# Side-chain swaps in a minibinder against a MarR family regulator

The target is a MarR family winged helix-turn-helix transcriptional regulator from Pseudonocardiaceae, or possibly one domain of it. Its site is mostly helical and combines aromatic and aliphatic surfaces, a few charged residues and a partly looped stretch near the C-terminus.

Target sequence: MVEKTTEVPATPGTARPHQRGGATFLLTQLGTHAADRFAARTAELGVSPPQIGLLWWLRQSPGQSQQALARQFNIQPSRVVTFVDELEEQGLAVRGKDPYDRRVRTVSLTERGERTIDAVGRAMGEHEDEITAPLSADERQVLVELLGRLAEHAELGSGVHPGYRNLSPKHGR

Starting binder sequence: PLSLDQLEFLAETFLALFRAFARRAYRKARAAGSGLSEEEEDELRIAKTAALQFYRKVKERRRRQ

The 65-residue binder meets the site with two helices. Helix 1 lies against target Phe38, Pro49, Ile52 and Met124, and helix 2 against target Gly53, Trp56, Phe73, Ile75, Arg79 and Phe83.

All structures and binding effects here are computed, and none has been measured experimentally. Each variant is made from the best design so far, called the reference, and compared with it. Swaps always refer to binder positions.

## p.Phe9Val

Binder Phe9, on helix 1, rests against target Met124, and this swap replaces its ring with a small branched side chain. The variant's predicted engagement with the target remains steady. Val9 cannot be placed reliably, but the tie suggests that the starting design depends little on the ring. Phe9 stays.

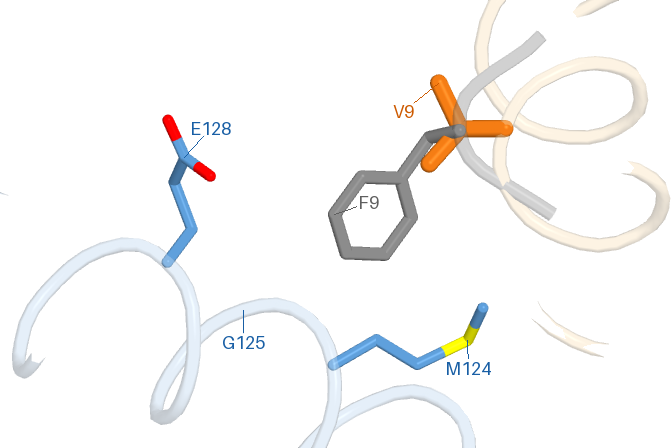
The p.Phe9Val swap beside target Met124, Gly125 and Glu128, with the old side chain gray, the new one orange and target residues blue. Each close-up shows one of several predicted models, with close polar atoms joined by dashes; the description keeps to bonds found in a majority of the models.

## p.Phe9Met

The same ring on target Met124 now gives way to a flexible methionine. Bearing p.Phe9Met, the binder is predicted to bind with about unchanged strength. The pose is again uncertain. Since valine and methionine both match phenylalanine, the position seems tolerant of different hydrophobic shapes. The reference is unchanged.

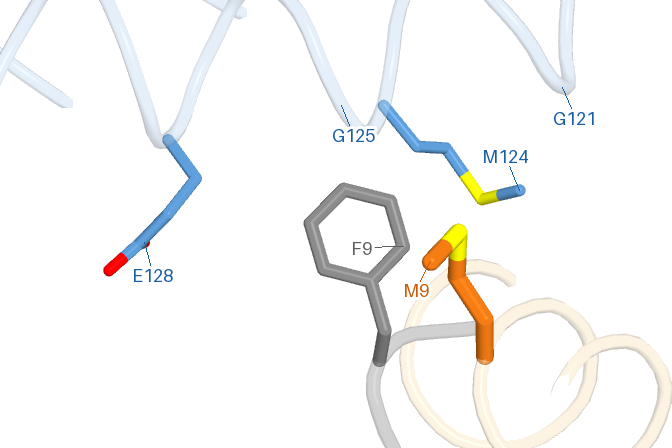
The p.Phe9Met swap near target Gly121, Met124, Gly125 and Glu128.

## p.Asp42Tyr

Tyrosine replaces binder Asp42, a helix 2 residue that forms a salt bridge with target Arg79 and touches target Ile75 and Phe83. In predicted binding, the advantage goes to the reference. No dependable pose emerges for the variant. A neutral ring cannot keep the salt bridge, and its bulk may add to the cost.

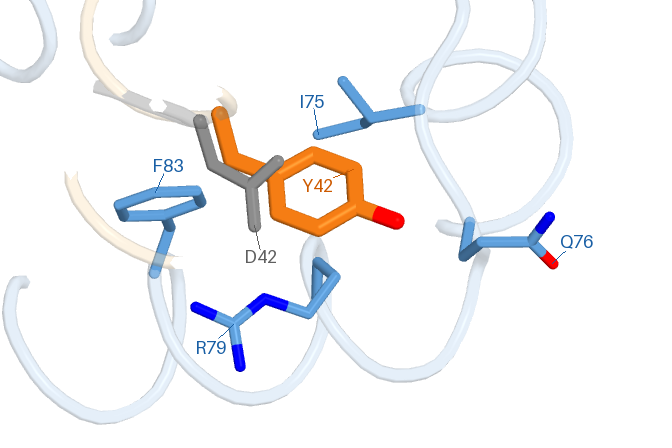
The p.Asp42Tyr swap among target Ile75, Gln76, Arg79 and Phe83.

## p.Ala20Ile/p.Phe21Leu

On helix 1, binder Ala20 touches target Ala35, while binder Phe21 covers target Pro49 and Pro50. If the binder is given p.Ala20Ile/p.Phe21Leu, it is expected to bind worse. The new contacts are unresolved. Crowding at position 20 or lost ring packing at 21 could be responsible, and neither swap is kept.

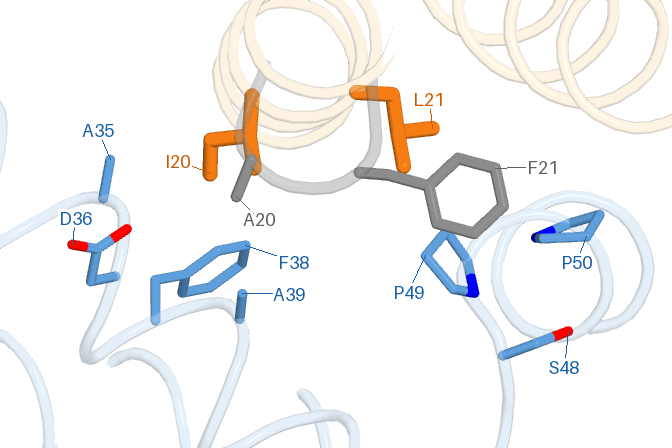
The p.Ala20Ile/p.Phe21Leu swaps with target Ala35, Phe38, Pro49, Pro50 and their neighbours.

## p.Phe21Leu

Here the only change is leucine in place of the binder ring that lies on target Pro49 and Pro50. The variant's modelled engagement with the target fades, so Phe21 stays. Although the pose is uncertain, aromatic faces generally stack well on proline, which leucine may fail to reproduce. This swap could also account for the preceding loss, leaving the effect of Ile20 unknown.

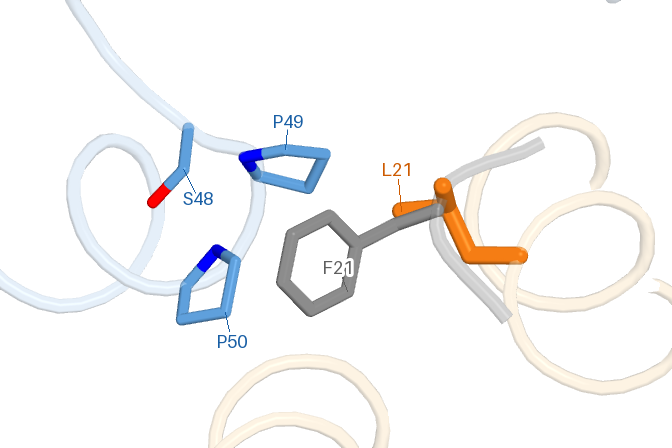
The p.Phe21Leu swap beside target Ser48, Pro49 and Pro50.

## p.Lys48Arg/p.Ala50Leu

Both swaps enlarge helix 2 residues: binder Lys48, which leans on target Tyr164, and binder Ala50, which sits against target Gly53. Bearing both, the binder is predicted to bind less strongly, and they are dropped. The variant has no trustworthy pose. Alanine opposite glycine allows helices to approach closely, so leucine may push them apart, but an effect of Arg48 cannot be excluded.

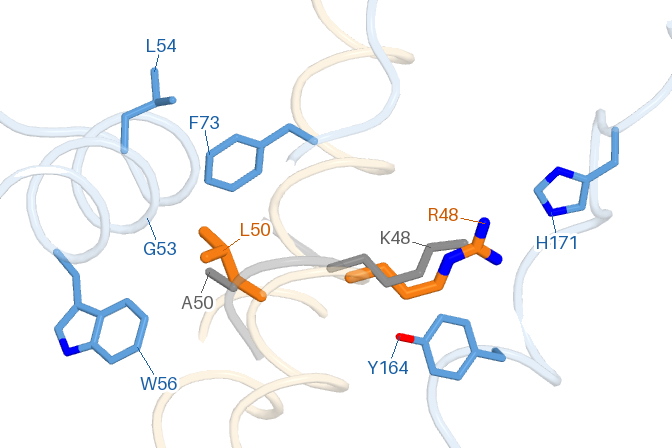
The p.Lys48Arg/p.Ala50Leu variant laid onto the reference pose, near target Gly53, Leu54, Trp56, Phe73 and Tyr164.

## p.Glu38Asp

Binder Glu38, on helix 2, only grazes target Arg79, and aspartate shortens it while preserving the charge. Against the reference, predicted binding is a tie. Asp38 forms a salt bridge with target Arg79, perhaps adding little because binder Asp42 already pairs with that arginine. The swap is not carried forward.

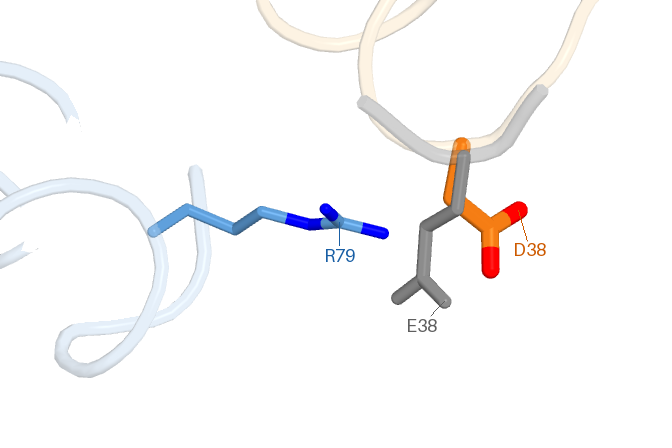
The p.Glu38Asp swap next to target Arg79.

## p.Leu15Ala

This swap trims binder Leu15, which contacts target His161 from helix 1, to a methyl group. Given p.Leu15Ala, the binder is expected to bind about as before. The placement of Ala15 is uncertain, but the result suggests that the leucine contact contributes little. The reference keeps Leu15.

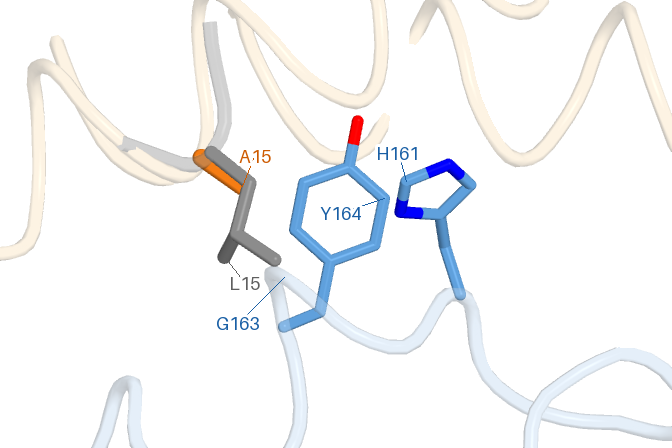
The p.Leu15Ala swap near target His161, Gly163 and Tyr164.

## p.Tyr55Phe

Binder Tyr55, on helix 2, brushes target Leu156 and His161, and phenylalanine removes just its hydroxyl. The variant's computed engagement holds steady. Its contacts cannot be assigned with confidence, though the hydroxyl appears dispensable in this design. Tyr55 remains.

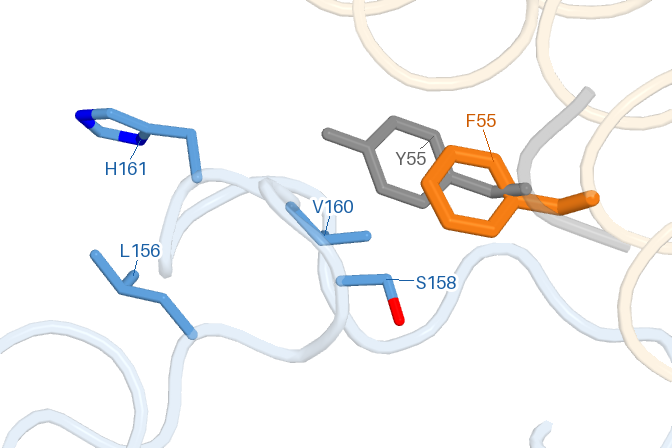
The p.Tyr55Phe swap with target Leu156, Ser158, Val160 and His161.

## p.Asp42Glu

Glutamate adds a methylene to binder Asp42, the acid paired with target Arg79 beside target Ile75 and Phe83. With this swap, the binder is predicted to hold the target less strongly, and Asp42 stays. No reliable pose shows why. Because tyrosine and glutamate both lose, the position probably needs a short side chain, with negative charge alone being insufficient.

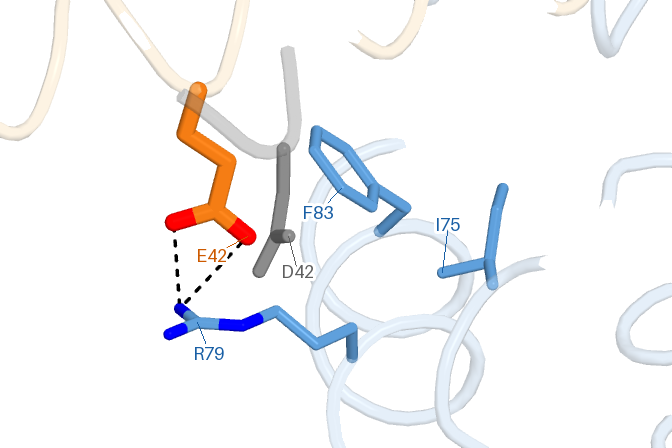
The p.Asp42Glu swap among target Ile75, Arg79 and Phe83.

## p.Ile46Leu

Binder Ile46 reaches from helix 2 into a hydrophobic patch of target Pro50, Leu54, Phe73, Ile75 and Phe83. Leucine has the same size but branches farther from the backbone. The predicted binding comparison favors the reference. Leu46 cannot be located confidently, but a loss between isomers suggests that this patch selects for shape as well as hydrophobicity.

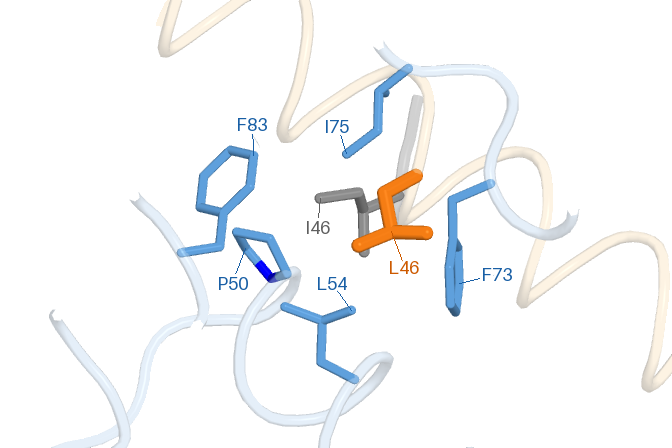
The p.Ile46Leu variant laid onto the reference pose, with target Pro50, Leu54, Phe73, Ile75 and Phe83.

## p.Phe18Tyr/p.Lys48Gln

Binder Phe18, on helix 1 and in faint contact with target Leu167, gains a hydroxyl, while binder Lys48, against target Tyr164, loses its charge. If given both swaps, the binder is expected to bind much the same. Tyr18 and Gln48 both settle against target Leu167, and binder Tyr26 loses its contact there. The packing may simply be redistributed, and neither swap is kept.

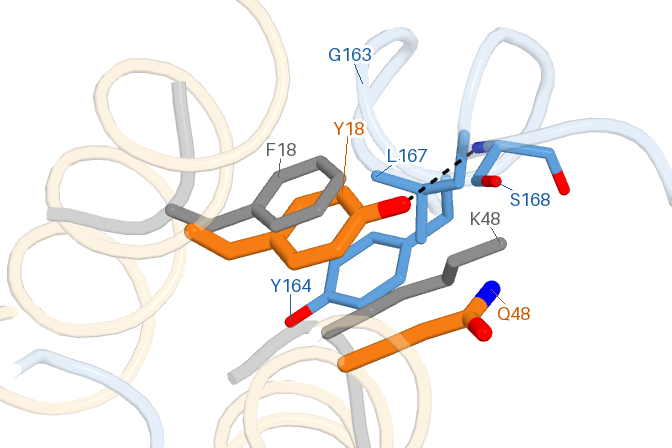
The p.Phe18Tyr/p.Lys48Gln swaps near target Gly163, Tyr164, Leu167 and Ser168.

## p.Thr13Leu/p.Arg19Asp

On helix 1, leucine replaces binder Thr13, which touches target Phe38 and Met124. Aspartate reverses the charge of binder Arg19, which scarcely reaches target Gly163. The variant's predicted engagement intensifies greatly, and it becomes the reference.

The binder shifts on the target. Leu13 lies against target Met124, and Asp19 meets target His161 with hydrogen bonding that also involves backbone. Binder Phe9 gains contact with target Glu128, binder Tyr26 leaves target Leu167 to hydrogen-bond with the backbone of target Gly163, and binder Asp42 loses touch with target Phe83. The new polar contacts are a plausible source of the gain, but the two swaps are not tested separately.

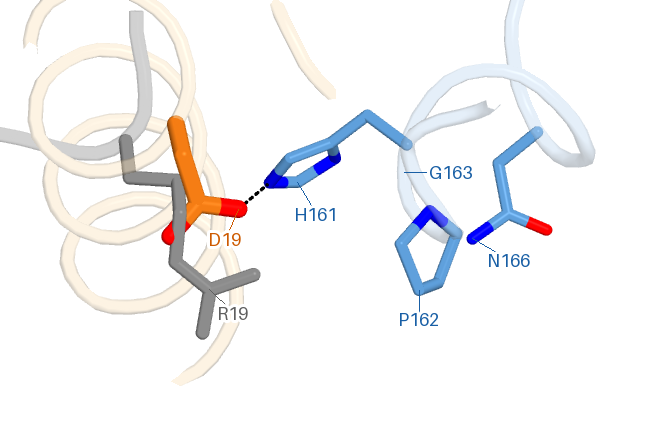
The p.Arg19Asp swap beside target His161, Pro162, Gly163 and Asn166.

## p.Leu17Ile/p.Thr49Val

In the new reference, binder Leu17 on helix 1 contacts target Phe38, Ala39 and Pro49, and binder Thr49 on helix 2 contacts target Trp57 and Phe73. Bearing p.Leu17Ile/p.Thr49Val, the binder is modelled as binding less strongly, and the pair is discarded.

Val49 keeps the threonine's partners, whereas Ile17 retains only target Phe38. Binder Tyr26 detaches from target Gly163, and binder Lys48 takes over from binder Glu41 at target Leu167. Reduced packing at position 17 is a reasonable explanation, though that swap is not isolated.

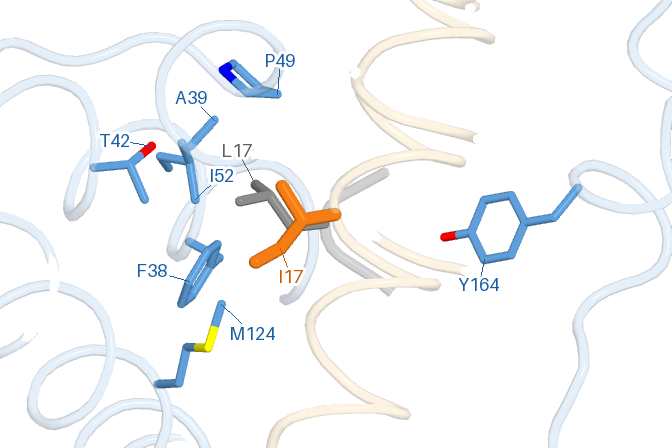
The p.Leu17Ile swap with surrounding target residues, including Phe38, Ala39, Thr42, Pro49 and Ile52.

## p.Tyr26Arg/p.Arg45Glu

Arginine replaces binder Tyr26, which hydrogen-bonds from helix 1 to the backbone of target Gly163. Glutamate replaces binder Arg45 on helix 2, which lies along target Asn74, Ile75, Leu167 and the like-charged Lys170 and hydrogen-bonds to the backbone of target Ser168. The advantage in computed binding rests with the reference.

Arg26 finds no stable partner, and Glu45 merely skims target Phe73. Binder Asp19 also loses a hydrogen bond to target His161, while binder Glu41 and Ile46 part from target Leu167 and Leu54, respectively. These losses probably outweigh any relief of charge repulsion, although each swap's share is unknown.

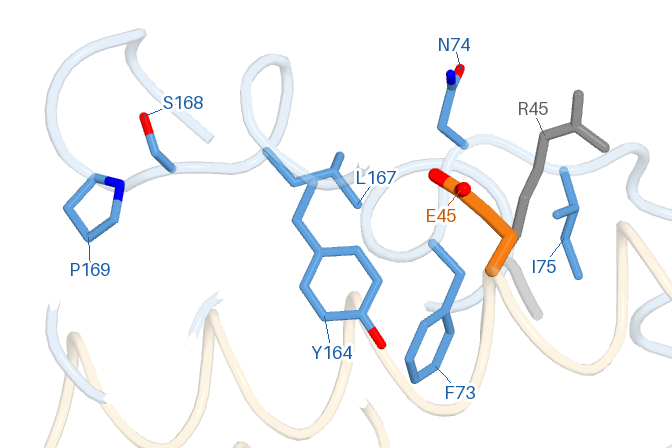
The p.Arg45Glu swap near target residues including Phe73, Asn74, Ile75, Leu167 and Ser168.

## p.Glu39Arg

Binder Glu39, on helix 2, touches target Arg79 and in the starting design lies close to the like-charged target Glu86. If the binder is given arginine here, it is expected to bind better, and this variant becomes the reference.

Arg39 forms a salt bridge with target Glu86 and rests against target Arg79 and Phe83. Binder Asp42 regains target Phe83, although binder Tyr26 loses target Gly163 and binder Glu41 loses target Leu167. The new charge pair and packing appear to outweigh both these losses and the nearby positive charge of target Arg79.

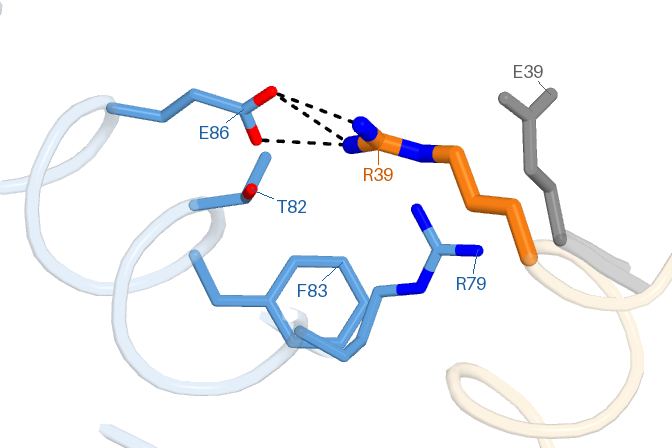
The p.Glu39Arg swap with target Arg79, Thr82, Phe83 and Glu86.

## p.Leu13Asn

Binder Leu13, which now contacts both target Phe38 and Met124, is exchanged for polar asparagine. The variant's predicted engagement intensifies, and the swap is carried forward. Asn13 keeps only target Met124, which binder Phe9 now also touches. That added packing may help, but the contacts do not clearly explain why a polar residue does better beside this hydrophobic surface.

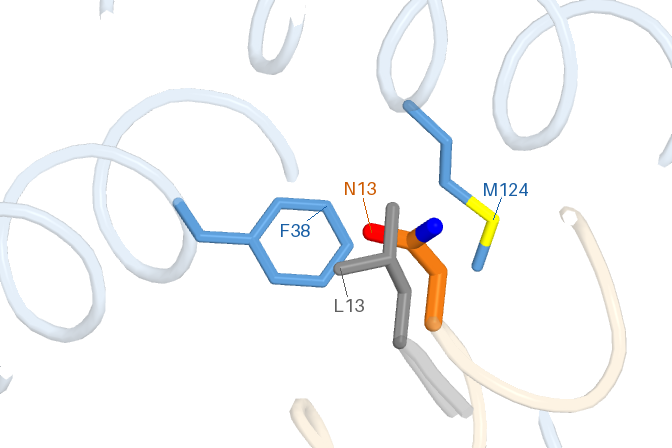
The p.Leu13Asn swap beside target Phe38 and Met124.

## p.Phe14Arg/p.Glu43Asp

Arginine replaces binder Phe14, whose ring extends from helix 1 to target Ile52, Trp56 and Met124. Aspartate shortens binder Glu43, which meets target Pro50 and Phe83 from helix 2. Bearing both swaps, the binder is predicted to bind far less strongly, and neither is kept.

Asp43 retains its partners, but Arg14 loses target Ile52. Binder Leu10 and Thr49 separate from target Gly121 and Trp57, respectively, while binder Ala47 gains target Pro49. Placing a charge in a hydrophobic patch is the likelier cause, though Asp43 may contribute.

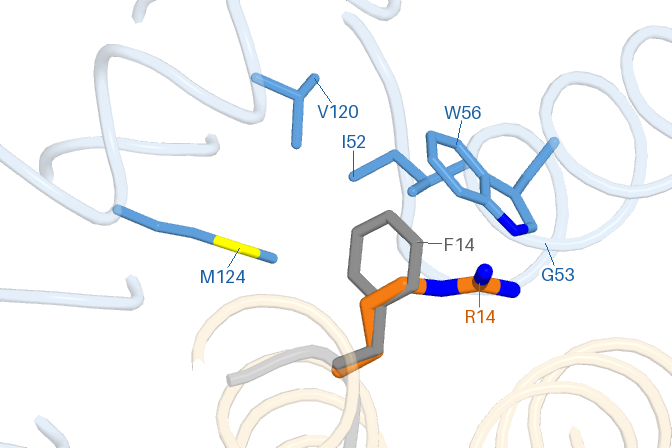
The p.Phe14Arg swap among target Ile52, Gly53, Trp56, Val120 and Met124.

## The resulting design: p.Thr13Asn/p.Arg19Asp/p.Glu39Arg

The best design overall carries Asn13, Asp19 and Arg39. It is predicted to bind far better than the starting design, and its interface is modelled with confidence.

Final binder sequence: PLSLDQLEFLAENFLALFDAFARRAYRKARAAGSGLSEREEDELRIAKTAALQFYRKVKERRRRQ

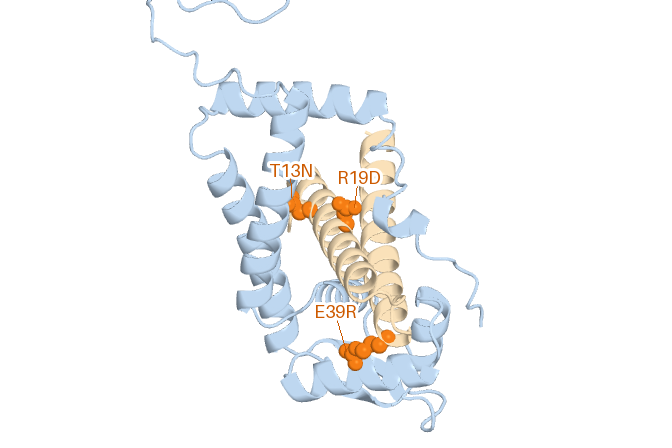
The final complex, with the target pale blue, the binder pale orange and the side chains that differ from the start as orange spheres.

## What the predictions favor

The predictions favor a closely fitted hydrophobic core. Single swaps support an aromatic ring at binder position 21, over target Pro49 and Pro50, and isoleucine at binder position 46, against target Leu54, Phe73, Ile75 and Phe83. Paired swaps argue less directly for keeping binder Phe14 on target Ile52 and Trp56, binder Leu17 on target Phe38 and Pro49, and a small residue at binder position 50 opposite target Gly53.

Around that core, the favored binder has a short acid at position 42 for target Arg79 and arginine at 39 for target Glu86. Asparagine is preferred to leucine at 13, for unclear reasons. Binder Asp19 beside target His161 and binder Tyr26 and Arg45 along the target's C-terminal backbone are also favored, although only paired swaps support them. Binder positions 9, 15, 38 and 55 tolerate the swaps tried in the starting design without a predicted gain.

The predictions caution against lengthening binder Asp42 or removing the ring of binder Phe21 and, more tentatively, against charge at position 14 or bulk at 50. Even a swap as conservative as isoleucine to leucine can weaken predicted binding where the side chain fits this target closely.